The binder covers a surface of helices and loops on a glutaredoxin domain-containing protein from Sordariomycetes fungi, where exposed tyrosines and a proline lie alongside charged side chains. It is a helical minibinder of 83 residues. All structures and outcomes here are computed rather than measured, and real binding may differ.

Target sequence: MDAAKTKAQQMIDENAVMVFSKSYCPYCQNTKRILGQHKAKFLAYELNQESDGDAIQRALLEMTGQRTVPNIFINKKHIGGNSDLEKIKSAELDSMLKDAGAI

Starting binder sequence: SMEAKINEYDDLFPEFDAESRRLFDQVEIAAGWSEFNADQAEKVDGEAARRLRRQSRQYRARFERSYARFERAFGEQLRRQNQ

Here is the predicted structure of the unmutated complex.
Amino acid sequence: MDAAKTKAQQMIDENAVMVFSKSYCPYCQNTKRILGQHKAKFLAYELNQESDGDAIQRALLEMTGQRTVPNIFINKKHIGGNSDLEKIKSAELDSMLKDAGAI
Amino acid sequence: SMEAKINEYDDLFPEFDAESRRLFDQVEIAAGWSEFNADQAEKVDGEAARRLRRQSRQYRARFERSYARFERAFGEQLRRQNQ
Repeated sequence: MDAAKTKAQQMIDENAVMVFSKSYCPYCQNTKRILGQHKAKFLAYELNQESDGDAIQRALLEMTGQRTVPNIFINKKHIGGNSDLEKIKSAELDSMLKDAGAI
Repeated sequence: SMEAKINEYDDLFPEFDAESRRLFDQVEIAAGWSEFNADQAEKVDGEAARRLRRQSRQYRARFERSYARFERAFGEQLRRQNQ
């Protein structure tokens, strides 16, 4: 838990956009599509493909109250999931991504 | 709802053994595709929309079967752990 929480926070801190993802999840795929449409630089950590994926997911639940993927952070701020990303108007999202240094 | 059934396990997720977790992943996959196809169907018209709604219903049926399998497996896990 402590190691996983530290690693999750480190990934959040080190990336303008951090997406905790599962490769088979259609909402994770849609989040990546949206970010790609804005040409955003992001890191996707595929929890289902990493040996520490379950531990990271548990840490994220403790840190944010959200167990589900995608679990999205922009500029270290917790955005939420795909639906939360979709609610951000395109011009506002573009501004947020620029502020984060992702575009 | 599929989401409500899945969310009931938020506090129990850390306790899943490997089999229960594997089956719960299948539950989440089916729910996700059912919901996603329904959402996509709202964005198109005609035959494409009907196809997406049909696929959503097929994934909902898969969810129901997967959920039943998961419940049985988690119940068995709990019984083993109480021995």

Initially, the binder's first helix meets target Gln57, Arg58 and Arg67. Its second helix lies across target Tyr24, Pro26, Tyr27 and Asn30 and forms salt bridges with target Lys22, Asp54, Arg67 and Glu86. Each mutant of the binder is made from the running best, at first the starting design, and compared with it.

Under Phe13 to Ala and Glu35 to Ser, predicted affinity for the target goes up sharply. In the first helix, Phe13 rests against target Gln57, Arg58 and Arg67, whereas Ala13 only grazes target Asp54. In the second, Ser35 keeps the contact with target Tyr27 and adds a backbone hydrogen bond to it. Binder Asn7 and Pro14 now reach target Arg67 and Asp54, respectively. Removing the bulky ring may let the first helix settle better, although neither substitution is tested alone. This mutant becomes the running best.

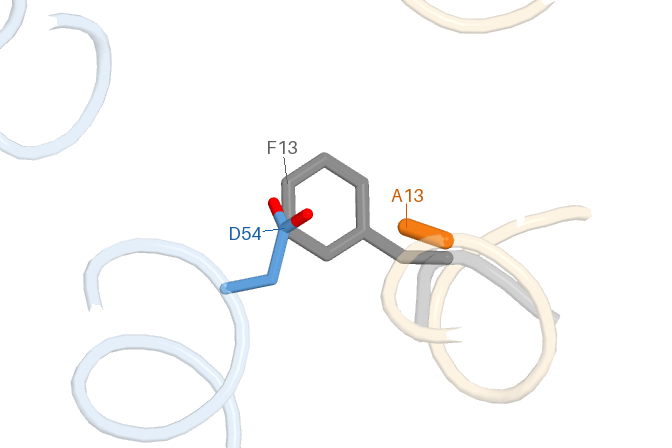
Phe13 to Ala near target Asp54, with the old binder laid onto the new pose, the old side chain gray, the new one orange and the target residue blue. Throughout, dashed lines are the polar contacts of just the one model drawn; the discussion ignores those that don't recur across predictions.

Glu3 to Gln in the binder is expected to leave affinity for the target about the same. Either side chain, near the start of the first helix, only brushes target Thr68, so its charge seems to matter little. The substitution is set aside.

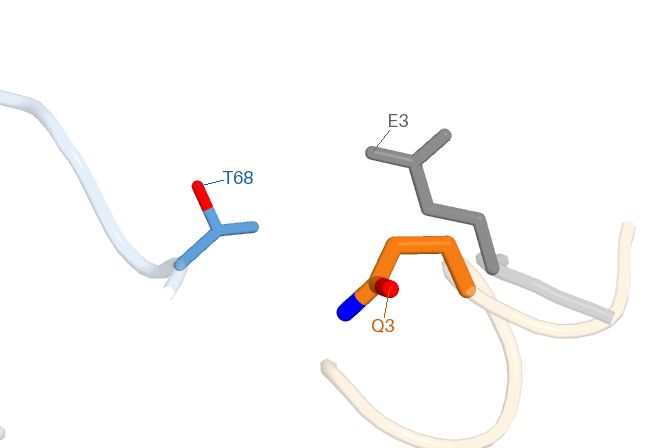
Glu3 to Gln beside target Thr68.

Asp10 to Gln likely makes a better binder than the running best. Gln10 still lies against target Arg67 but gives up the salt bridge, which neighboring binder Asp11 takes over. Binder Asn7 loses its contact with that arginine, and binder Arg21 is no longer close to the like-charged target Lys22. The gain may come from this rearrangement of charges. The substitution is carried forward.

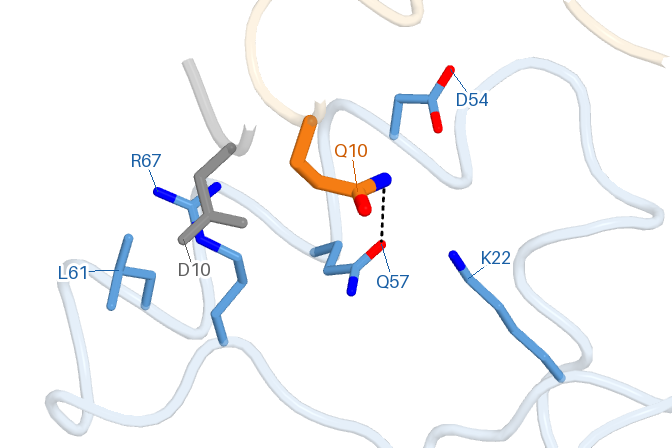
Asp10 to Gln with target Lys22, Asp54, Gln57, Leu61 and Arg67.

Modelling Glu3 to Gln with Asp25 to Glu suggests better binding to the target. Gln3 now nestles against target Thr68. In the second helix, Glu25 stays against target Tyr24 without the hydrogen bond that Asp25 makes. Binder Asn7 regains target Arg67, and binder Asp11 adds a salt bridge to target Arg58. Since Gln3 alone is neutral in an earlier background, the longer acid is the likelier cause, though the two may cooperate. Both join the running best.

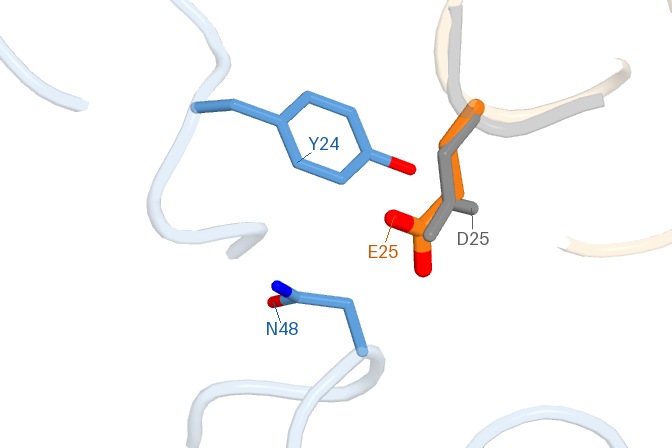
Asp25 to Glu near target Tyr24 and Asn48.

The sequence containing Phe36 to Leu is predicted to bind the target more loosely. Phe36, in the second helix, spans target Pro26, Tyr27 and Asn30. Leucine retains the first two and the backbone hydrogen bond to Tyr27 but falls short of Asn30. A broad aromatic face probably covers this patch better than a branched aliphatic chain, and Phe36 stays.

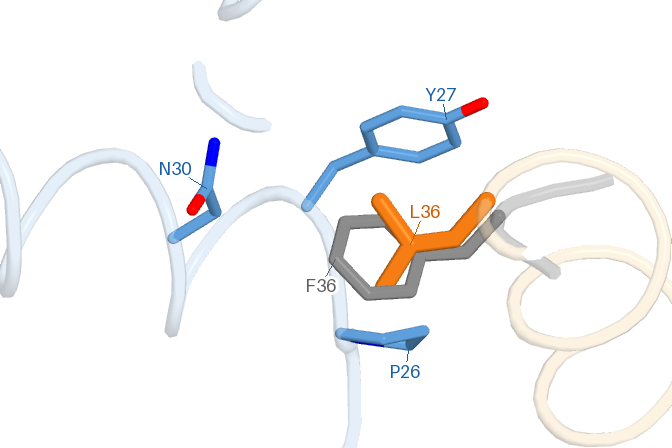
Phe36 to Leu with target Pro26, Tyr27 and Asn30.

For this binder, Ser35 to Asp is predicted to be binding-neutral. Both residues touch target Tyr27 and make a backbone hydrogen bond to it, an interaction that appears not to need a particular side chain. Ser35 is retained.

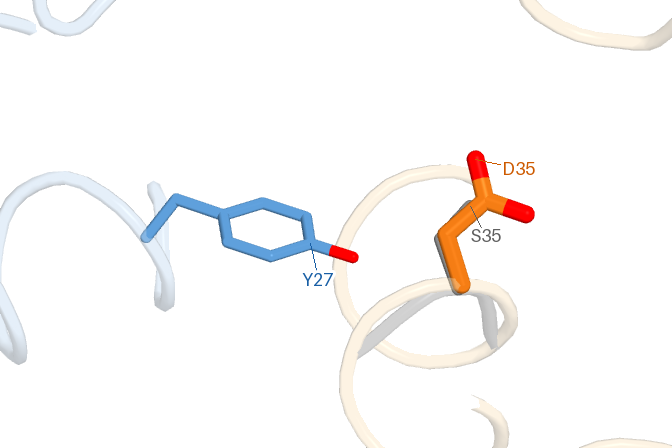
Ser35 to Asp beside target Tyr27.

Under Arg69 to Glu, computed affinity for the target holds steady. This third-helix position has no lasting contact with the target in either form, which probably explains why reversing its charge is tolerated. Binder Ser35 gains a hydrogen bond to target Tyr27 without evident benefit, and the running best stands.

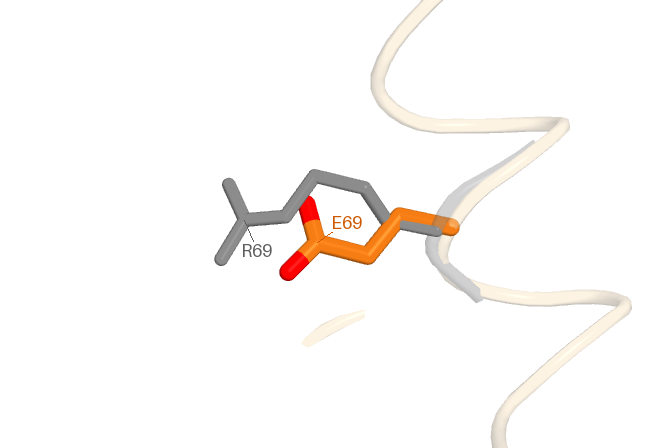
Arg69 to Glu, with no target residue close enough to draw.

Ile29 to Asn and Phe36 to Thr in the binder are expected to lower affinity for the target greatly. Ile29 leans on target Tyr24, which Asn29 hardly reaches. Thr36 keeps only target Pro26, losing Tyr27 and Asn30, and binder Asp11 loses its bridge to target Arg58. Both substitutions replace nonpolar surface on the second helix with polar groups, plausibly leaving the target's rings less buried. Their shares of the loss are unknown, and neither is kept.

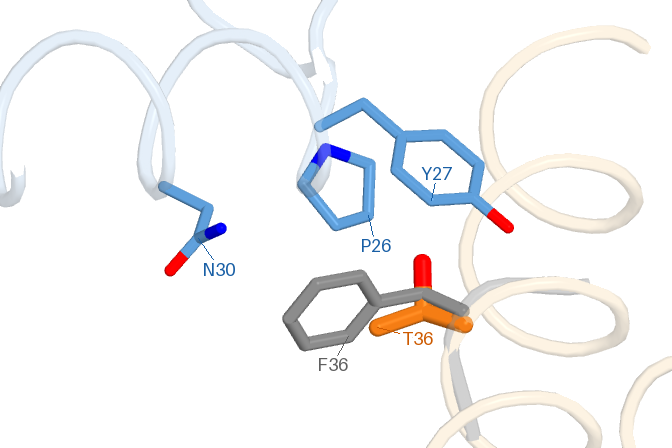
Phe36 to Thr with target Pro26, Tyr27 and Asn30.

Glu25 to Tyr with Trp33 to Phe likely makes a much poorer binder than the running best. Tyr25 keeps target Tyr24 and also reaches target Asn48, while Phe33 sits on target Pro26 as Trp33 does. The contacts do not explain the decline. The lost negative charge or the smaller ring over the proline could contribute, and the mutant is dropped.

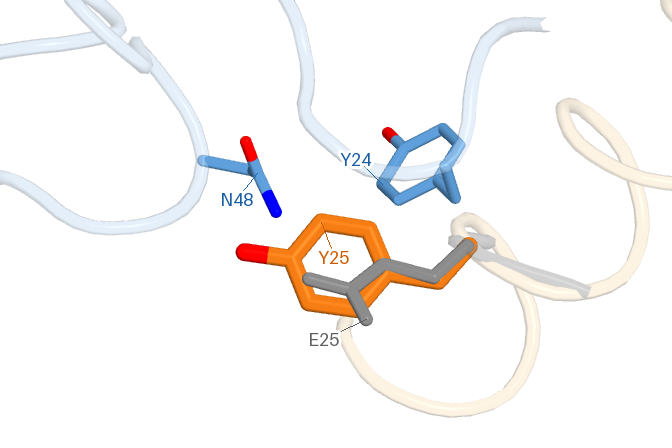
Glu25 to Tyr near target Tyr24 and Asn48.

Modelling Asp11 to Gln with Ser35 to Asn suggests poorer binding to the target. Asp11 forms salt bridges with target Arg58 and Arg67, which neutral Gln11 merely skims, and binder Gln10 also loses Arg67. Asn35 preserves the serine's contacts with target Tyr27, so the missing acid is the more plausible cause. Neither substitution is adopted.

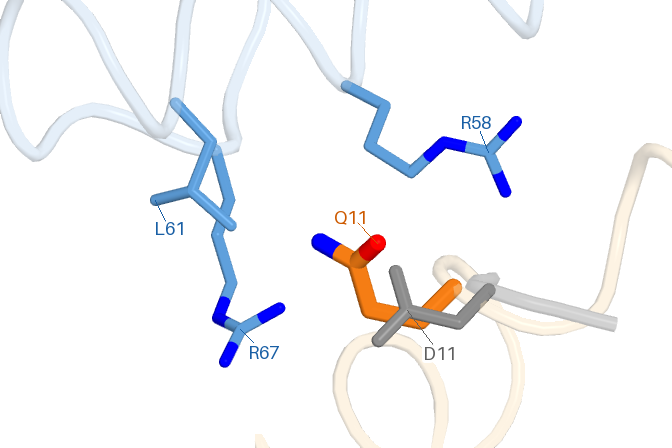
Asp11 to Gln with target Arg58, Leu61 and Arg67.

The sequence containing Asp11 to Thr and Ser35 to Phe is predicted to bind the target less tightly. Thr11 trades the salt bridges for glancing contacts with target Arg58, Leu61 and Arg67, and binder Gln3 slips off target Thr68. Phe35 maintains the contacts with target Tyr27. This again points to the charge of Asp11 without isolating it, and the running best is unchanged.

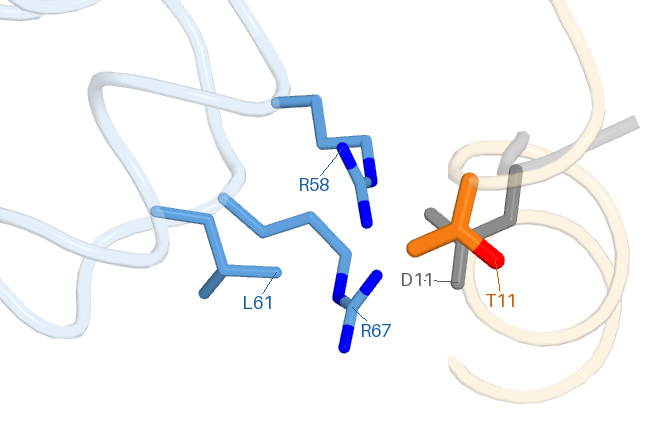
Asp11 to Thr with target Arg58, Leu61 and Arg67.

For this binder, Ala68 to Glu with Glu71 to Arg is computed to be binding-neutral. Neither third-helix position engages the target steadily, before or after. Binder Asp11 loses its bridge to target Arg58, suggesting that this pairing is dispensable while the one to Arg67 remains. The pair is not carried forward.

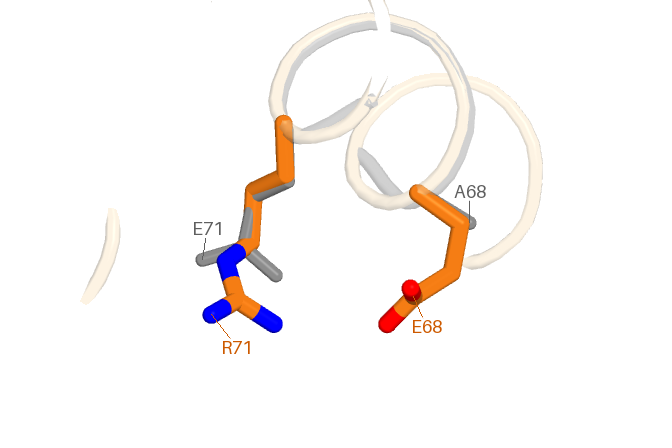
Ala68 to Glu and Glu71 to Arg, with no target residue close enough to draw.

Under Glu25 to Arg, predicted affinity for the target goes down. Both side chains lie against target Tyr24, and binder Ser35 even gains a hydrogen bond to target Tyr27, so the contacts offer no clear reason. A positive charge may be less welcome on a target loop that also carries Lys22. Glu25 remains.

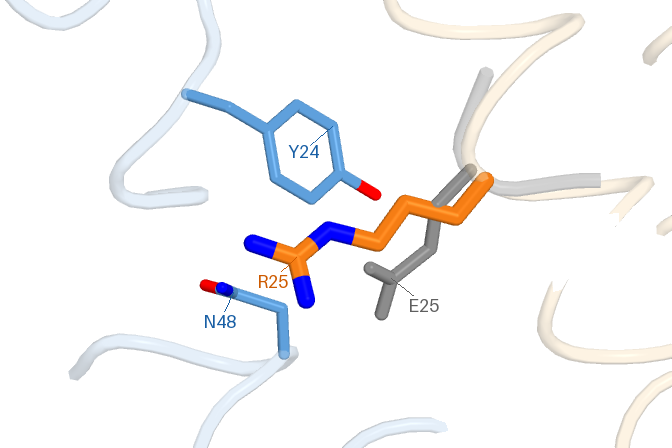
Glu25 to Arg near target Tyr24 and Asn48.

Pro14 to Asp and Glu28 to His in the binder are expected to lower affinity for the target markedly. In the running best, Glu28 of the second helix makes a salt bridge to target Lys22 and a hydrogen bond to target Tyr24, whereas His28 holds no stable contact. Asp14 abandons the proline's contact with target Asp54 and only grazes target Arg58. Binder Gln3, Asn7 and Gln10 also lose contacts. With both helices disturbed, either substitution could be responsible, and both are discarded.

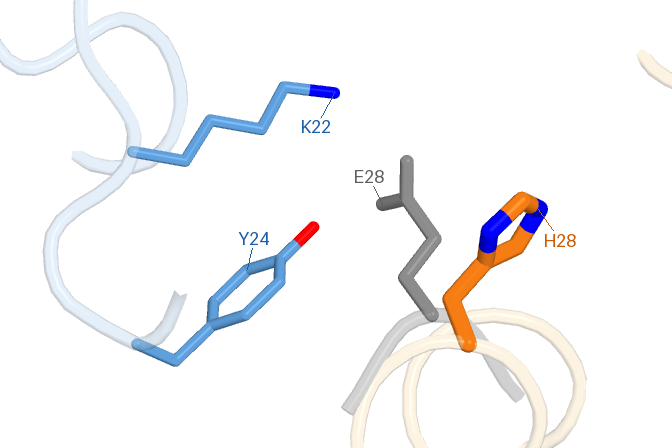
Glu28 to His near target Lys22 and Tyr24.

Asn7 to Phe with Glu28 to Gln likely makes a far poorer binder than the running best. Phe7 keeps target Arg67 and adds Thr68, but binder Gln3 and Gln10 lose their packing, perhaps displaced by the ring. Gln28 touches target Tyr24 and still hydrogen-bonds to it, yet cannot form the salt bridge to target Lys22. Lost charge pairing, crowding or both may explain the result. The mutant is not kept.

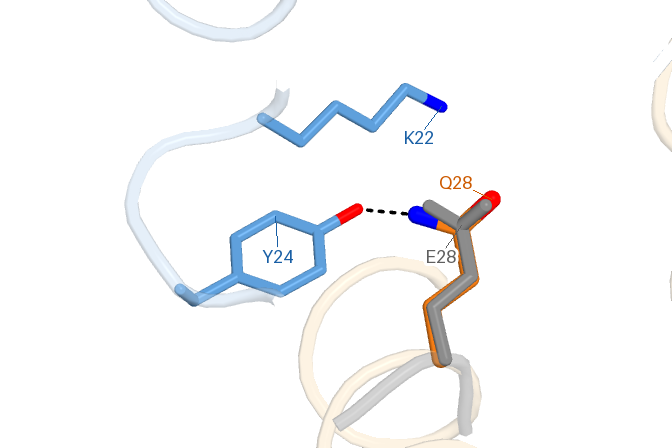
Glu28 to Gln near target Lys22 and Tyr24.

Modelling Arg21 to Tyr with Phe36 to Leu suggests much poorer binding to the target. Tyr21, in the second helix, scarcely meets target Asp54, the arginine's salt-bridge partner, and Leu36 again misses target Asn30. The decline exceeds that of Leu36 alone, implying that Arg21 contributes, probably through its charge. Both original residues stay.

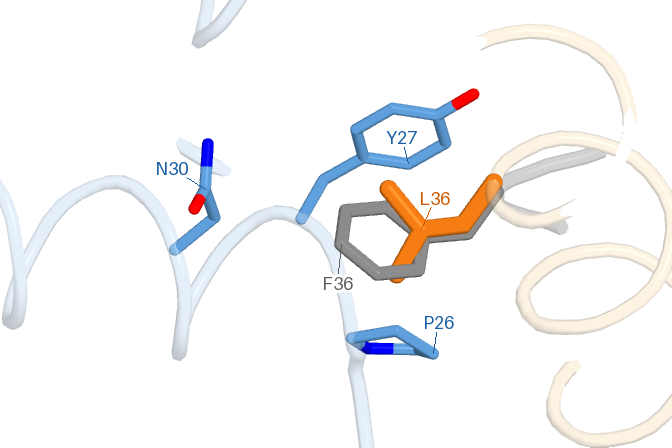
Phe36 to Leu beside target Pro26, Tyr27 and Asn30.

The sequence containing Asp39 to Asn is predicted to bind the target about as tightly. Asp39, in the second helix, rests against target Tyr27 and hydrogen-bonds to it, while Asn39 makes only faint contact. Binder Phe36 loses its backbone hydrogen bond to this tyrosine, but binder Ser35 gains a hydrogen bond there, which may compensate. The running best stands.

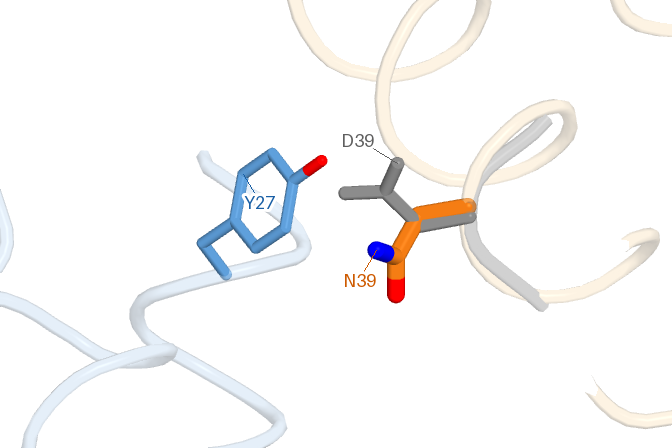
Asp39 to Asn beside target Tyr27.

For this binder, Glu28 to Trp with Asp39 to Val is predicted to hinder binding severely. The substitutions remove the acids that engage target Lys22 and Tyr24, and target Tyr27, respectively. The mutant cannot be placed reliably on the target, so its new contacts are unknown. The result fits the other Glu28 replacements, though valine may share the cost, and neither change is kept.

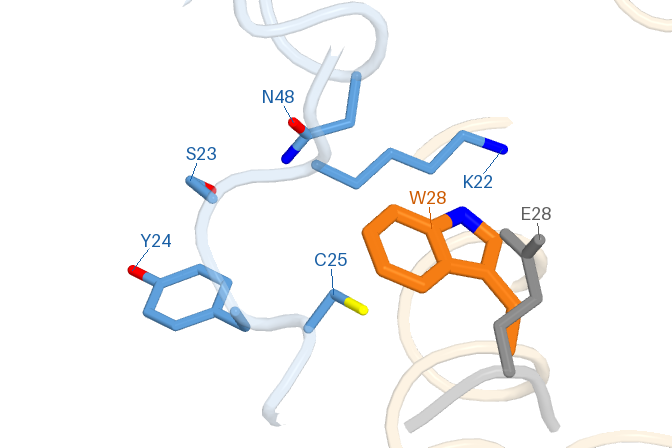
Glu28 to Trp with target Lys22, Ser23, Tyr24, Cys25 and Asn48.

The best design overall is the fourth mutant, carrying Glu3 to Gln, Asp10 to Gln, Phe13 to Ala, Asp25 to Glu and Glu35 to Ser. It is predicted to bind far better than the start, with a confidently modelled interface.

Final binder sequence: SMQAKINEYQDLAPEFDAESRRLFEQVEIAAGWSSFNADQAEKVDGEAARRLRRQSRQYRARFERSYARFERAFGEQLRRQNQ

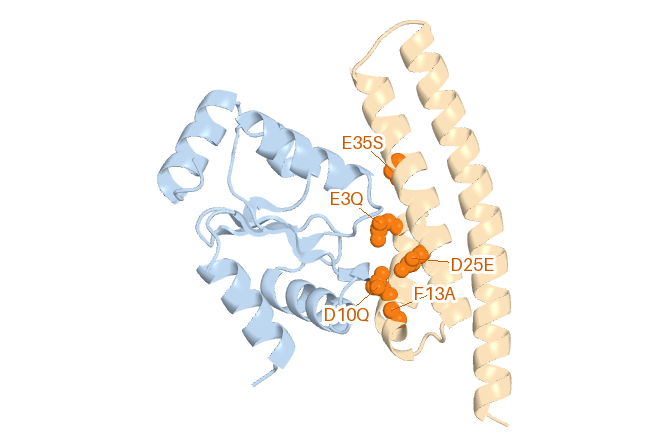
The final complex, with the target pale blue, the binder pale orange and the side chains that differ from the start as orange spheres.

Against this target, the predictions favor nonpolar packing flanked by complementary charges. Binder position 36 prefers an aromatic ring across target Pro26, Tyr27 and Asn30, and position 25 does best with glutamate beside target Tyr24. Paired substitutions suggest, less directly, keeping nonpolar Ile29 on target Tyr24, large Trp33 on target Pro26, acidic Glu28 at target Lys22, acidic Asp11 at target Arg67 and basic Arg21 at target Asp54. The favored first helix has neutral Gln10 and small Ala13, while binder positions 35 and 39 and the tested third-helix sites tolerate some polar changes. The predictions advise against shrinking Phe36, placing a positive charge at position 25, or removing the charges of Asp11, Arg21 and Glu28.